# Mutating a minibinder against a bacterial DUF3800 domain-containing protein

The target is a bacterial DUF3800 domain-containing protein: MNSKIFNIYCDESCHLENDGINVMILGAIWCPETEKKNIFEDLKALKKKHGFAPYWELKWNAVSPQRLSYYKELVQYYFLNPNLHFRALVVSNKNELDHNRFNQTHDEFYYKMYFDLLKTIFDPDYSYNVFIDIKDTRGSKKISKLHEYLCNKHYDFDRSIVKKIQQVRSHEVELIQLSDFLTGAVGYINRGLTTSNAKIEIVELIRSLSGYSLTKSTLFKENKMNIFVWKGGYRNA

The starting minibinder: MSSSSEEEQRRRNRQLADLSRSELSEALRTSRISSSARKELEALAARVAQIAENGGDPTQVRRVFEELLAEARRSAS

In silico complex, binder last:
Amino acid sequence: MNSKIFNIYCDESCHLENDGINVMILGAIWCPETEKKNIFEDLKALKKKHGFAPYWELKWNAVSPQRLSYYKELVQYYFLNPNLHFRALVVSNKNELDHNRFNQTHDEFYYKMYFDLLKTIFDPDYSYNVFIDIKDTRGSKKISKLHEYLCNKHYDFDRSIVKKIQQVRSHEVELIQLSDFLTGAVGYINRGLTTSNAKIEIVELIRSLSGYSLTKSTLFKENKMNIFVWKGGYRNA
Amino acid sequence: MSSSSEEEQRRRNRQLADLSRSELSEALRTSRISSSARKELEALAARVAQIAENGGDPTQVRRVFEELLAEARRSAS
């Protein structure tokens, strides 16, 4: 069966960490809609194999050496499954942003970052369901405005490309959890952290299996471990 | 590292991609590889080529390809 619909699962959690290094990361995993059920079953089965309850929540910040074999097998699963794709937007110098001018467009900065994250994923020959774990109490309003923003930027006025954007809860959605994990790993190396040997081992495995450093932009057509390092600012007019 | 050393590395990586495709084609001609193993091997060979084309280091993906190809041949015999 030839799928014309992809599901995209986005993570925002790593941009909230305040460690004085001023690196913000957004990440997205996507897969064909037709493969979602099998992928979710595989991820749950992997948790069961390693002794986790089915509803145990995978999170990058909880990585520990006691569970290292699980995390390594998870990384291997990601890279061996040809239906899984990942992109991260890395903002590596955000302390140079002009917050005074940006304050007038605070929500616009948020939507622009999602546009930059997702724009190379969207192909007008396909349709996309976007799932986001928004922790902000204004989540439903942000979803509606983000959908309008993305459709306007893509001239998708009948919503045939960006079919829907839906807020989800991470404990129910395995690919939101995997997105958090991969985004966290990219964030870890881009922030220069060396505080956890377990996290270092996982990052090194991701580097070796991706073939990339994770700290430099890949070509835009890369669809397995796409990294976009954004060094721009919005300055002047 | 020099620009000519980077060019040689890119050439070697392209050769690994070509070799991977050639080895898979030969294995498919000479062995009855399962449908699921074939799909995985095709994806890995394509991944070696993509990494090489994008200026990455395909060495570890190439090793995974080699291991899975050898296992697929053993399982077919």

All structures and effects on binding described here are inferred by computation, not observed in experiments.

## The binder's loop and helix 3

The first mutant carries G56M, in the binder loop between helices 2 and 3, where glycine only grazes target G211 and Y212. Predicted binding is greatly reduced, and no reliable binding mode emerges. The loop may need a backbone shape that glycine adopts easily, or it may lack room for a side chain.

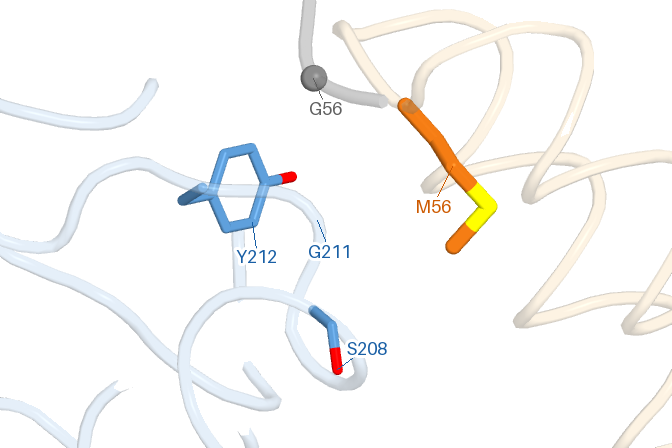
G56M overlaid on the parent pose near target S208, G211 and Y212, with the old residue gray, the new one orange and target residues blue. Dashes in these pictures mark polar contacts in a single prediction; the text goes by what most predictions agree on, which may be fewer bonds.

V61I lengthens a helix 3 side chain that rests against target L209. The modelled interface improves, and this mutant becomes the parent sequence, on which further mutations are made. Isoleucine keeps the L209 contact, and its extra carbon probably fits the leucine more snugly, although binder I51 loses its packing against target G211.

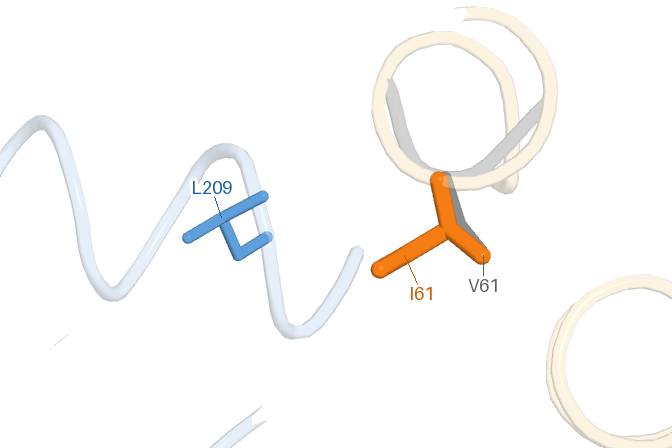
V61I beside target L209.

## Helix 2 and its neighbors on helix 3

R47H replaces a helix 2 arginine that hydrogen-bonds to the target's S210 backbone, forms a salt bridge with E222 and lies against K224. The mutation is predicted to diminish binding sharply. Histidine touches target F79 and K224 but makes neither polar link, while binder Q50 picks up target E222 and binder I51 regains target G211. The short, polar ring may offer too little packing to repay what is lost.

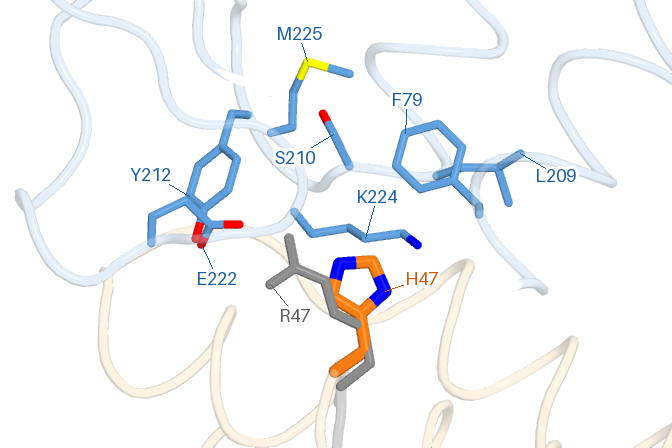
R47H among target residues including F79, S210, E222 and K224.

I51V and V64F alter two lightly engaged binder residues: I51 skims target L209 through Y212, and V64 skims target L80 and L209. The modelled interface deteriorates markedly. The binder docks differently, with V51 on target Q76 and L80, and F64 on target Y77, L80, N81 and P82. New contacts need not make a better interface, and neither mutation can be blamed alone.

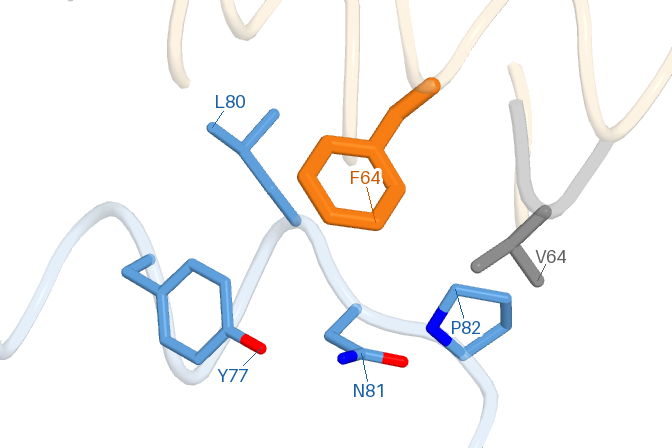
V64F near target Y77, L80, N81 and P82, with the parent binder overlaid on the new pose.

Pairing R47H with V64F changes both the arginine that reaches target S210, E222 and K224 and the valine near target L80 and L209. Predicted binding falls far below that of the parent sequence. There is no dependable pose to inspect, but R47H is damaging alone and could account for the result.

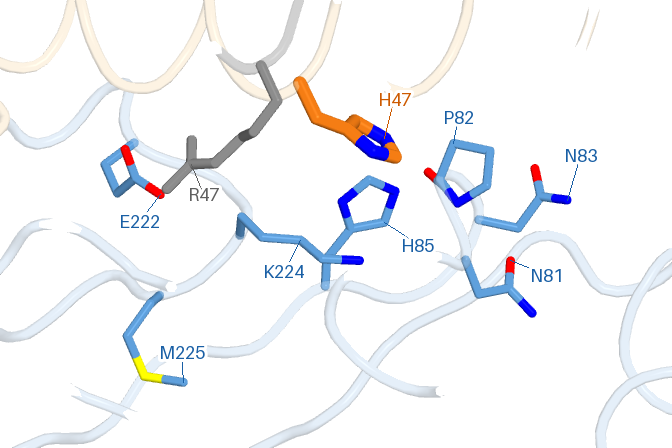
R47H overlaid on the parent pose near target P82, H85, E222 and K224.

## Around target G211 and Y212

I51L reshapes the side chain skimming target L209 through Y212, while D57Y replaces a loop residue whose backbone hydrogen-bonds to that of target G211. Together they are predicted to diminish binding severely, and the binder finds no convincing placement. Tyrosine could in principle make the same backbone bond, so the cause may be a distorted loop, leucine's different branching, or both.

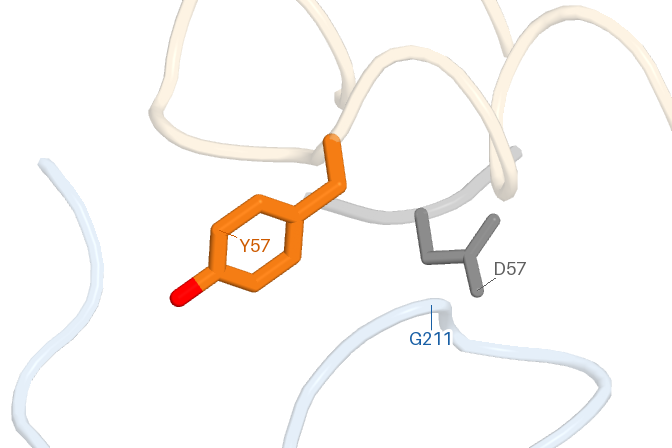
D57Y overlaid on the parent pose beside target G211.

The next mutant combines N54Y and G56V. In the starting model, binder N54 hydrogen-bonds to target Y212 and E222 and nestles against Y212 and L219, while binder G56 brushes target G211 and Y212. Predicted binding is much reduced, with the pose left uncertain. Two bulkier residues may crowd the turn out of helix 2.

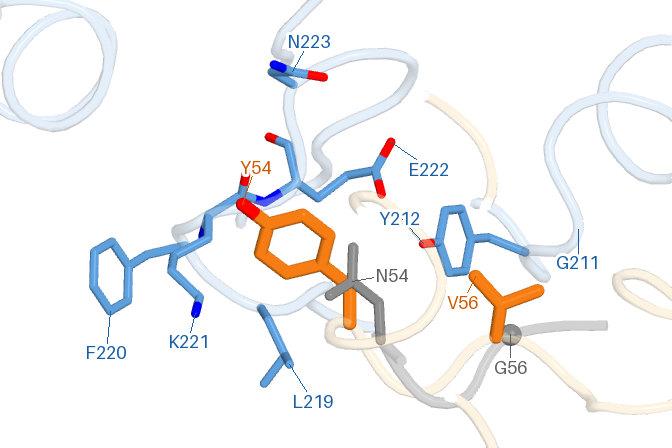
N54Y and G56V overlaid on the parent pose near target G211, Y212, L219 and E222.

## Target L80 and the loop around E222

L44V shortens the helix 2 leucine that sits against target L80. The modelled interface deteriorates badly, leaving no trustworthy pose. Being hydrophobic is apparently not enough here: valine has less reach than leucine and is also less favorable in a helix.

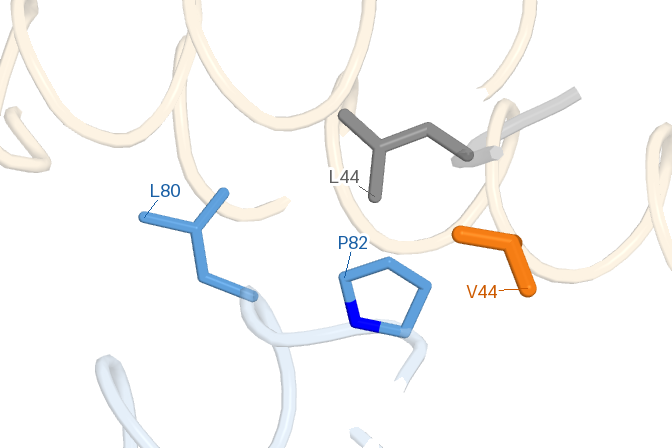
L44V beside target L80 and P82.

N54R and Q60V replace the asparagine facing target Y212, L219 and E222 and a helix 3 glutamine lying on target S208 and L209. Predicted binding drops steeply, and no clear docking arrangement remains. Arginine might seem a natural partner for E222, but it may be too long for this site; the valine's share cannot be separated out.

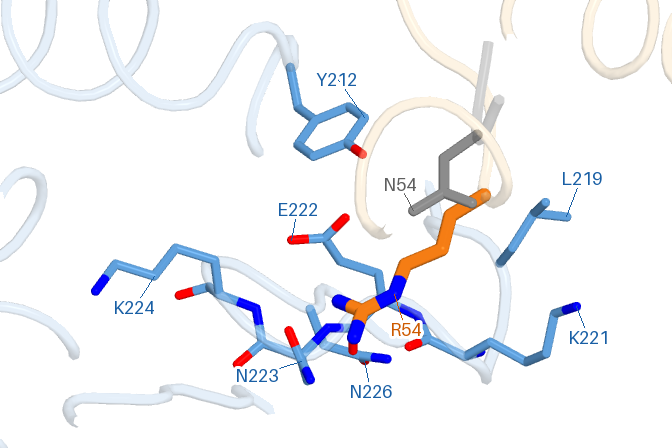
N54R overlaid on the parent pose near target Y212, L219, K221 and E222.

In the L44E and D57S mutant, the residues replaced are the leucine on target L80 and the aspartate bonded through its backbone to target G211. The pair is predicted to diminish binding greatly. No credible pose results, plausibly because burying a charge against L80 is costly, though the loop mutation may contribute.

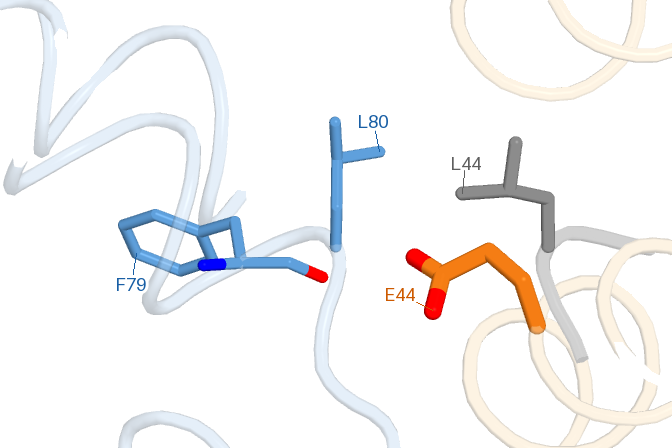
L44E overlaid on the parent pose near target F79 and L80.

L44W and N54K enlarge both the residue on target L80 and the one facing target Y212, L219 and E222. Predicted binding is strongly reduced, and the binder cannot be placed with confidence. Tryptophan may be too bulky, and lysine cannot reproduce asparagine's compact pairing of hydrogen-bond donor and acceptor.

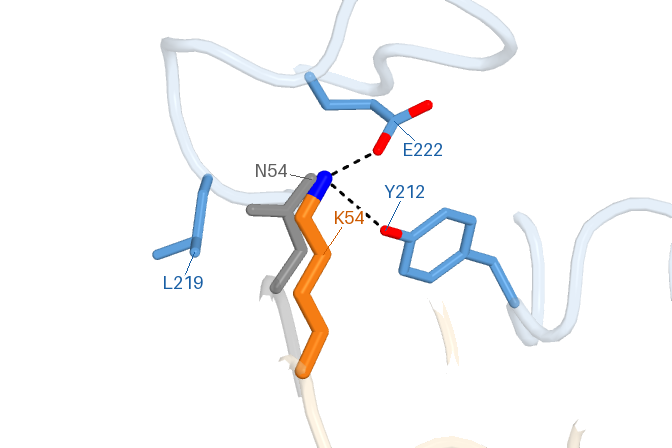
N54K beside target Y212, L219 and E222.

## From target S208 to K224

Q60G removes the side chain lying on target S208 and L209, and S75E changes a helix 3 residue with no consistent target contact. Predicted binding is improved, and both mutations join V61I in the parent sequence. G60 only grazes those target residues, E75 makes no lasting contact, and binder I61 loses its packing on target L209. The contacts do not explain the gain.

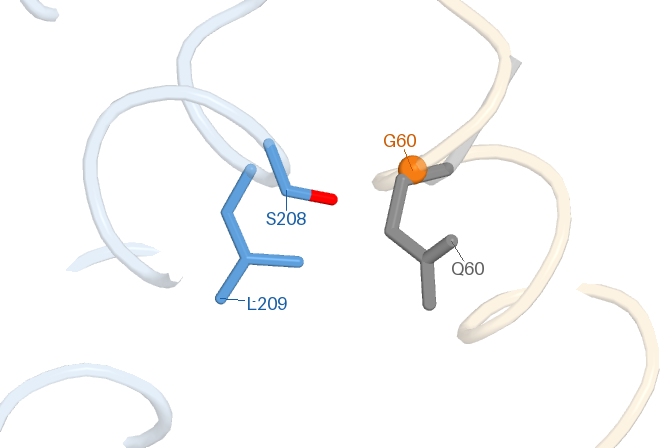
Q60G beside target S208 and L209.

R47E and E53M alter two charged residues of helix 2. R47 pairs with target E222 and leans on K224, while E53 forms a salt bridge with target K221. The modelled interface deteriorates severely, with no reliable pose. Neither original salt bridge is possible now, and E47 may also repel target E222.

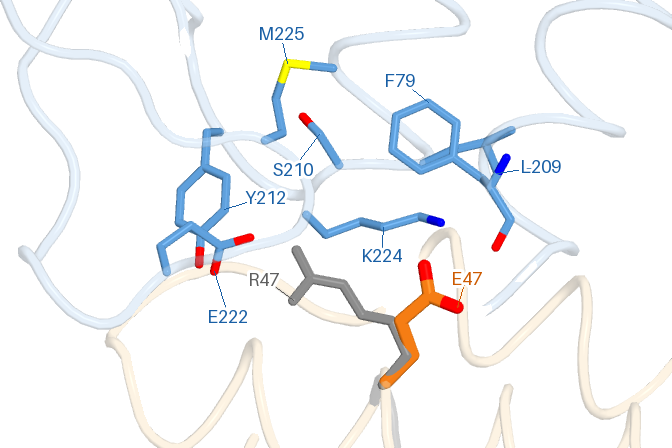
R47E overlaid on the parent pose near target F79, S210, E222 and K224.

D57S and G60N change the residue bonded to target G211 and the glycine grazing target S208 and L209. Predicted binding is greatly reduced. The pose shifts, although S57 keeps the backbone bond and N60 both touches and hydrogen-bonds to S208. These contacts do not account for the loss; perhaps the shifted binder fits less well overall.

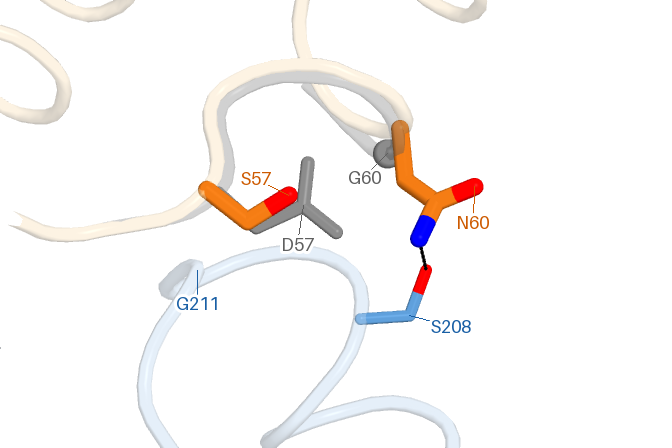
G60N and D57S beside target S208 and G211.

N54R and G56F replace the asparagine, which now rests on target L219 and K221 and hydrogen-bonds to E222, and the glycine near target G211 and Y212. They are predicted to diminish binding drastically, and no well-defined complex forms. Crowding at the turn is again a reasonable guess.

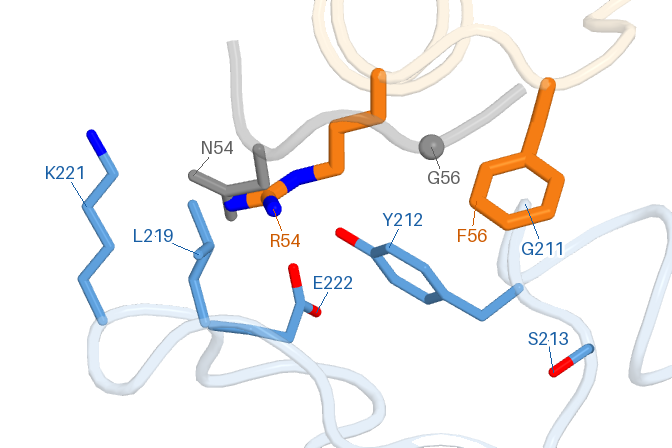
N54R and G56F overlaid on the parent pose near target G211, Y212, L219, K221 and E222.

## The target helices bearing L80 and L209

S2L changes a residue near the binder's N-terminus with no stable target contact, and V64F enlarges the valine skimming target L80 and L209. The modelled interface improves, so both enter the parent sequence. F64 settles against target Q76, L80 and L209; binder E40 now meets target L80, and binder I51 meets target S210 and G211.

Since L2 makes no steady contact, a ring bridging the two target helices is the likelier explanation, though it is not tested alone. The earlier V64F mutants carry I51V or R47H and lack Q60G and S75E, which suggests that context matters.

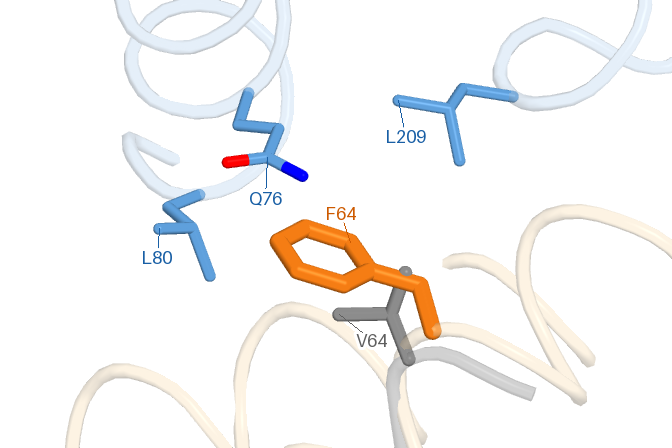
V64F beside target Q76, L80 and L209.

E40Y and R47I replace the glutamate on target L80 and the arginine engaging target E222 and K224. Predicted binding is essentially unchanged, and the parent sequence is kept. Y40 still touches L80, and I47 lies against target F79 and K224. Binder Q50 gains hydrogen bonds to target E222 and N223, and binder N54 gains packing on target L219. The salt bridge thus seems replaceable, perhaps because nonpolar packing and these new contacts compensate.

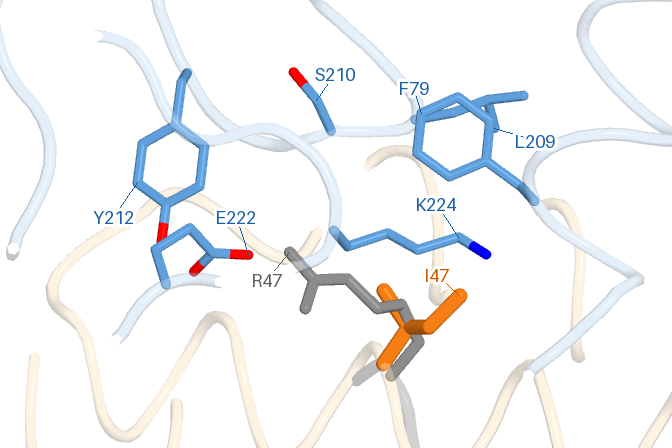
R47I among target residues including F79, E222 and K224.

I51A trims the side chain resting on target S210 and G211. Predicted binding is reduced. Alanine only brushes target S210 and Y212, and the lost packing probably outweighs the gains elsewhere: hydrogen bonds from binder R47 to the target's S210 backbone and from binder Q50 to target N223, plus contact between binder N54 and target L219.

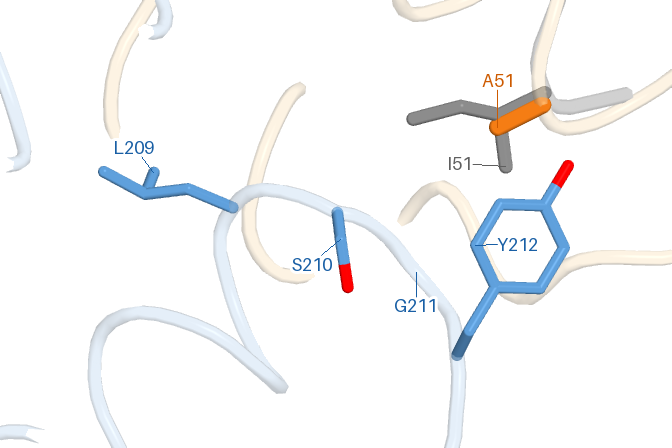
I51A beside target L209, S210, G211 and Y212.

## The whole interface

The best design carries S2L, Q60G, V61I, V64F and S75E. Its interface is confidently modelled, and its predicted binding is greatly improved over the start.

Its sequence: MLSSSEEEQRRRNRQLADLSRSELSEALRTSRISSSARKELEALAARVAQIAENGGDPTGIRRFFEELLAEARREAS

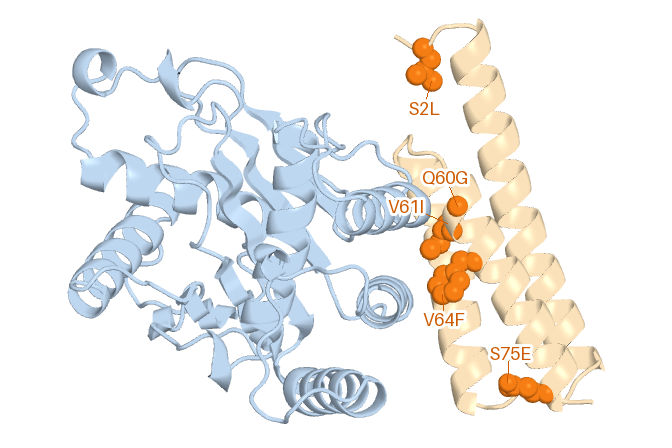
The final complex, with the target pale blue, the binder pale orange and side chains that differ from the start shown as orange spheres.

The predictions favor well-fitted hydrophobic side chains against the target's helices: binder L44 on target L80, I51 on target S210 and neighboring G211, I61 on target L209 and, in a compatible background, F64 across target Q76, L80 and L209. Binder E40 and A43 extend this surface onto target L80 and P82, respectively.

Along the target's loops, the favored design pairs binder R47 with target E222 and binder E53 with target K221, although isoleucine at 47 does about as well alongside E40Y. It also keeps a compact turn, with binder N54 hydrogen-bonded to target E222, glycine at 56, and D57 bonded backbone to backbone with target G211. Glycine is retained at 60. The evidence for binder positions 53, 54, 57, 60 and 64 comes only from paired mutations.

The predictions argue most directly against valine at binder position 44, histidine at 47, alanine at 51 and methionine at 56. Less directly, they discourage charge or great bulk at 44, an acid at 47, larger residues at 54 and replacement of D57, and they give no reason to trade the established pose for extra contacts.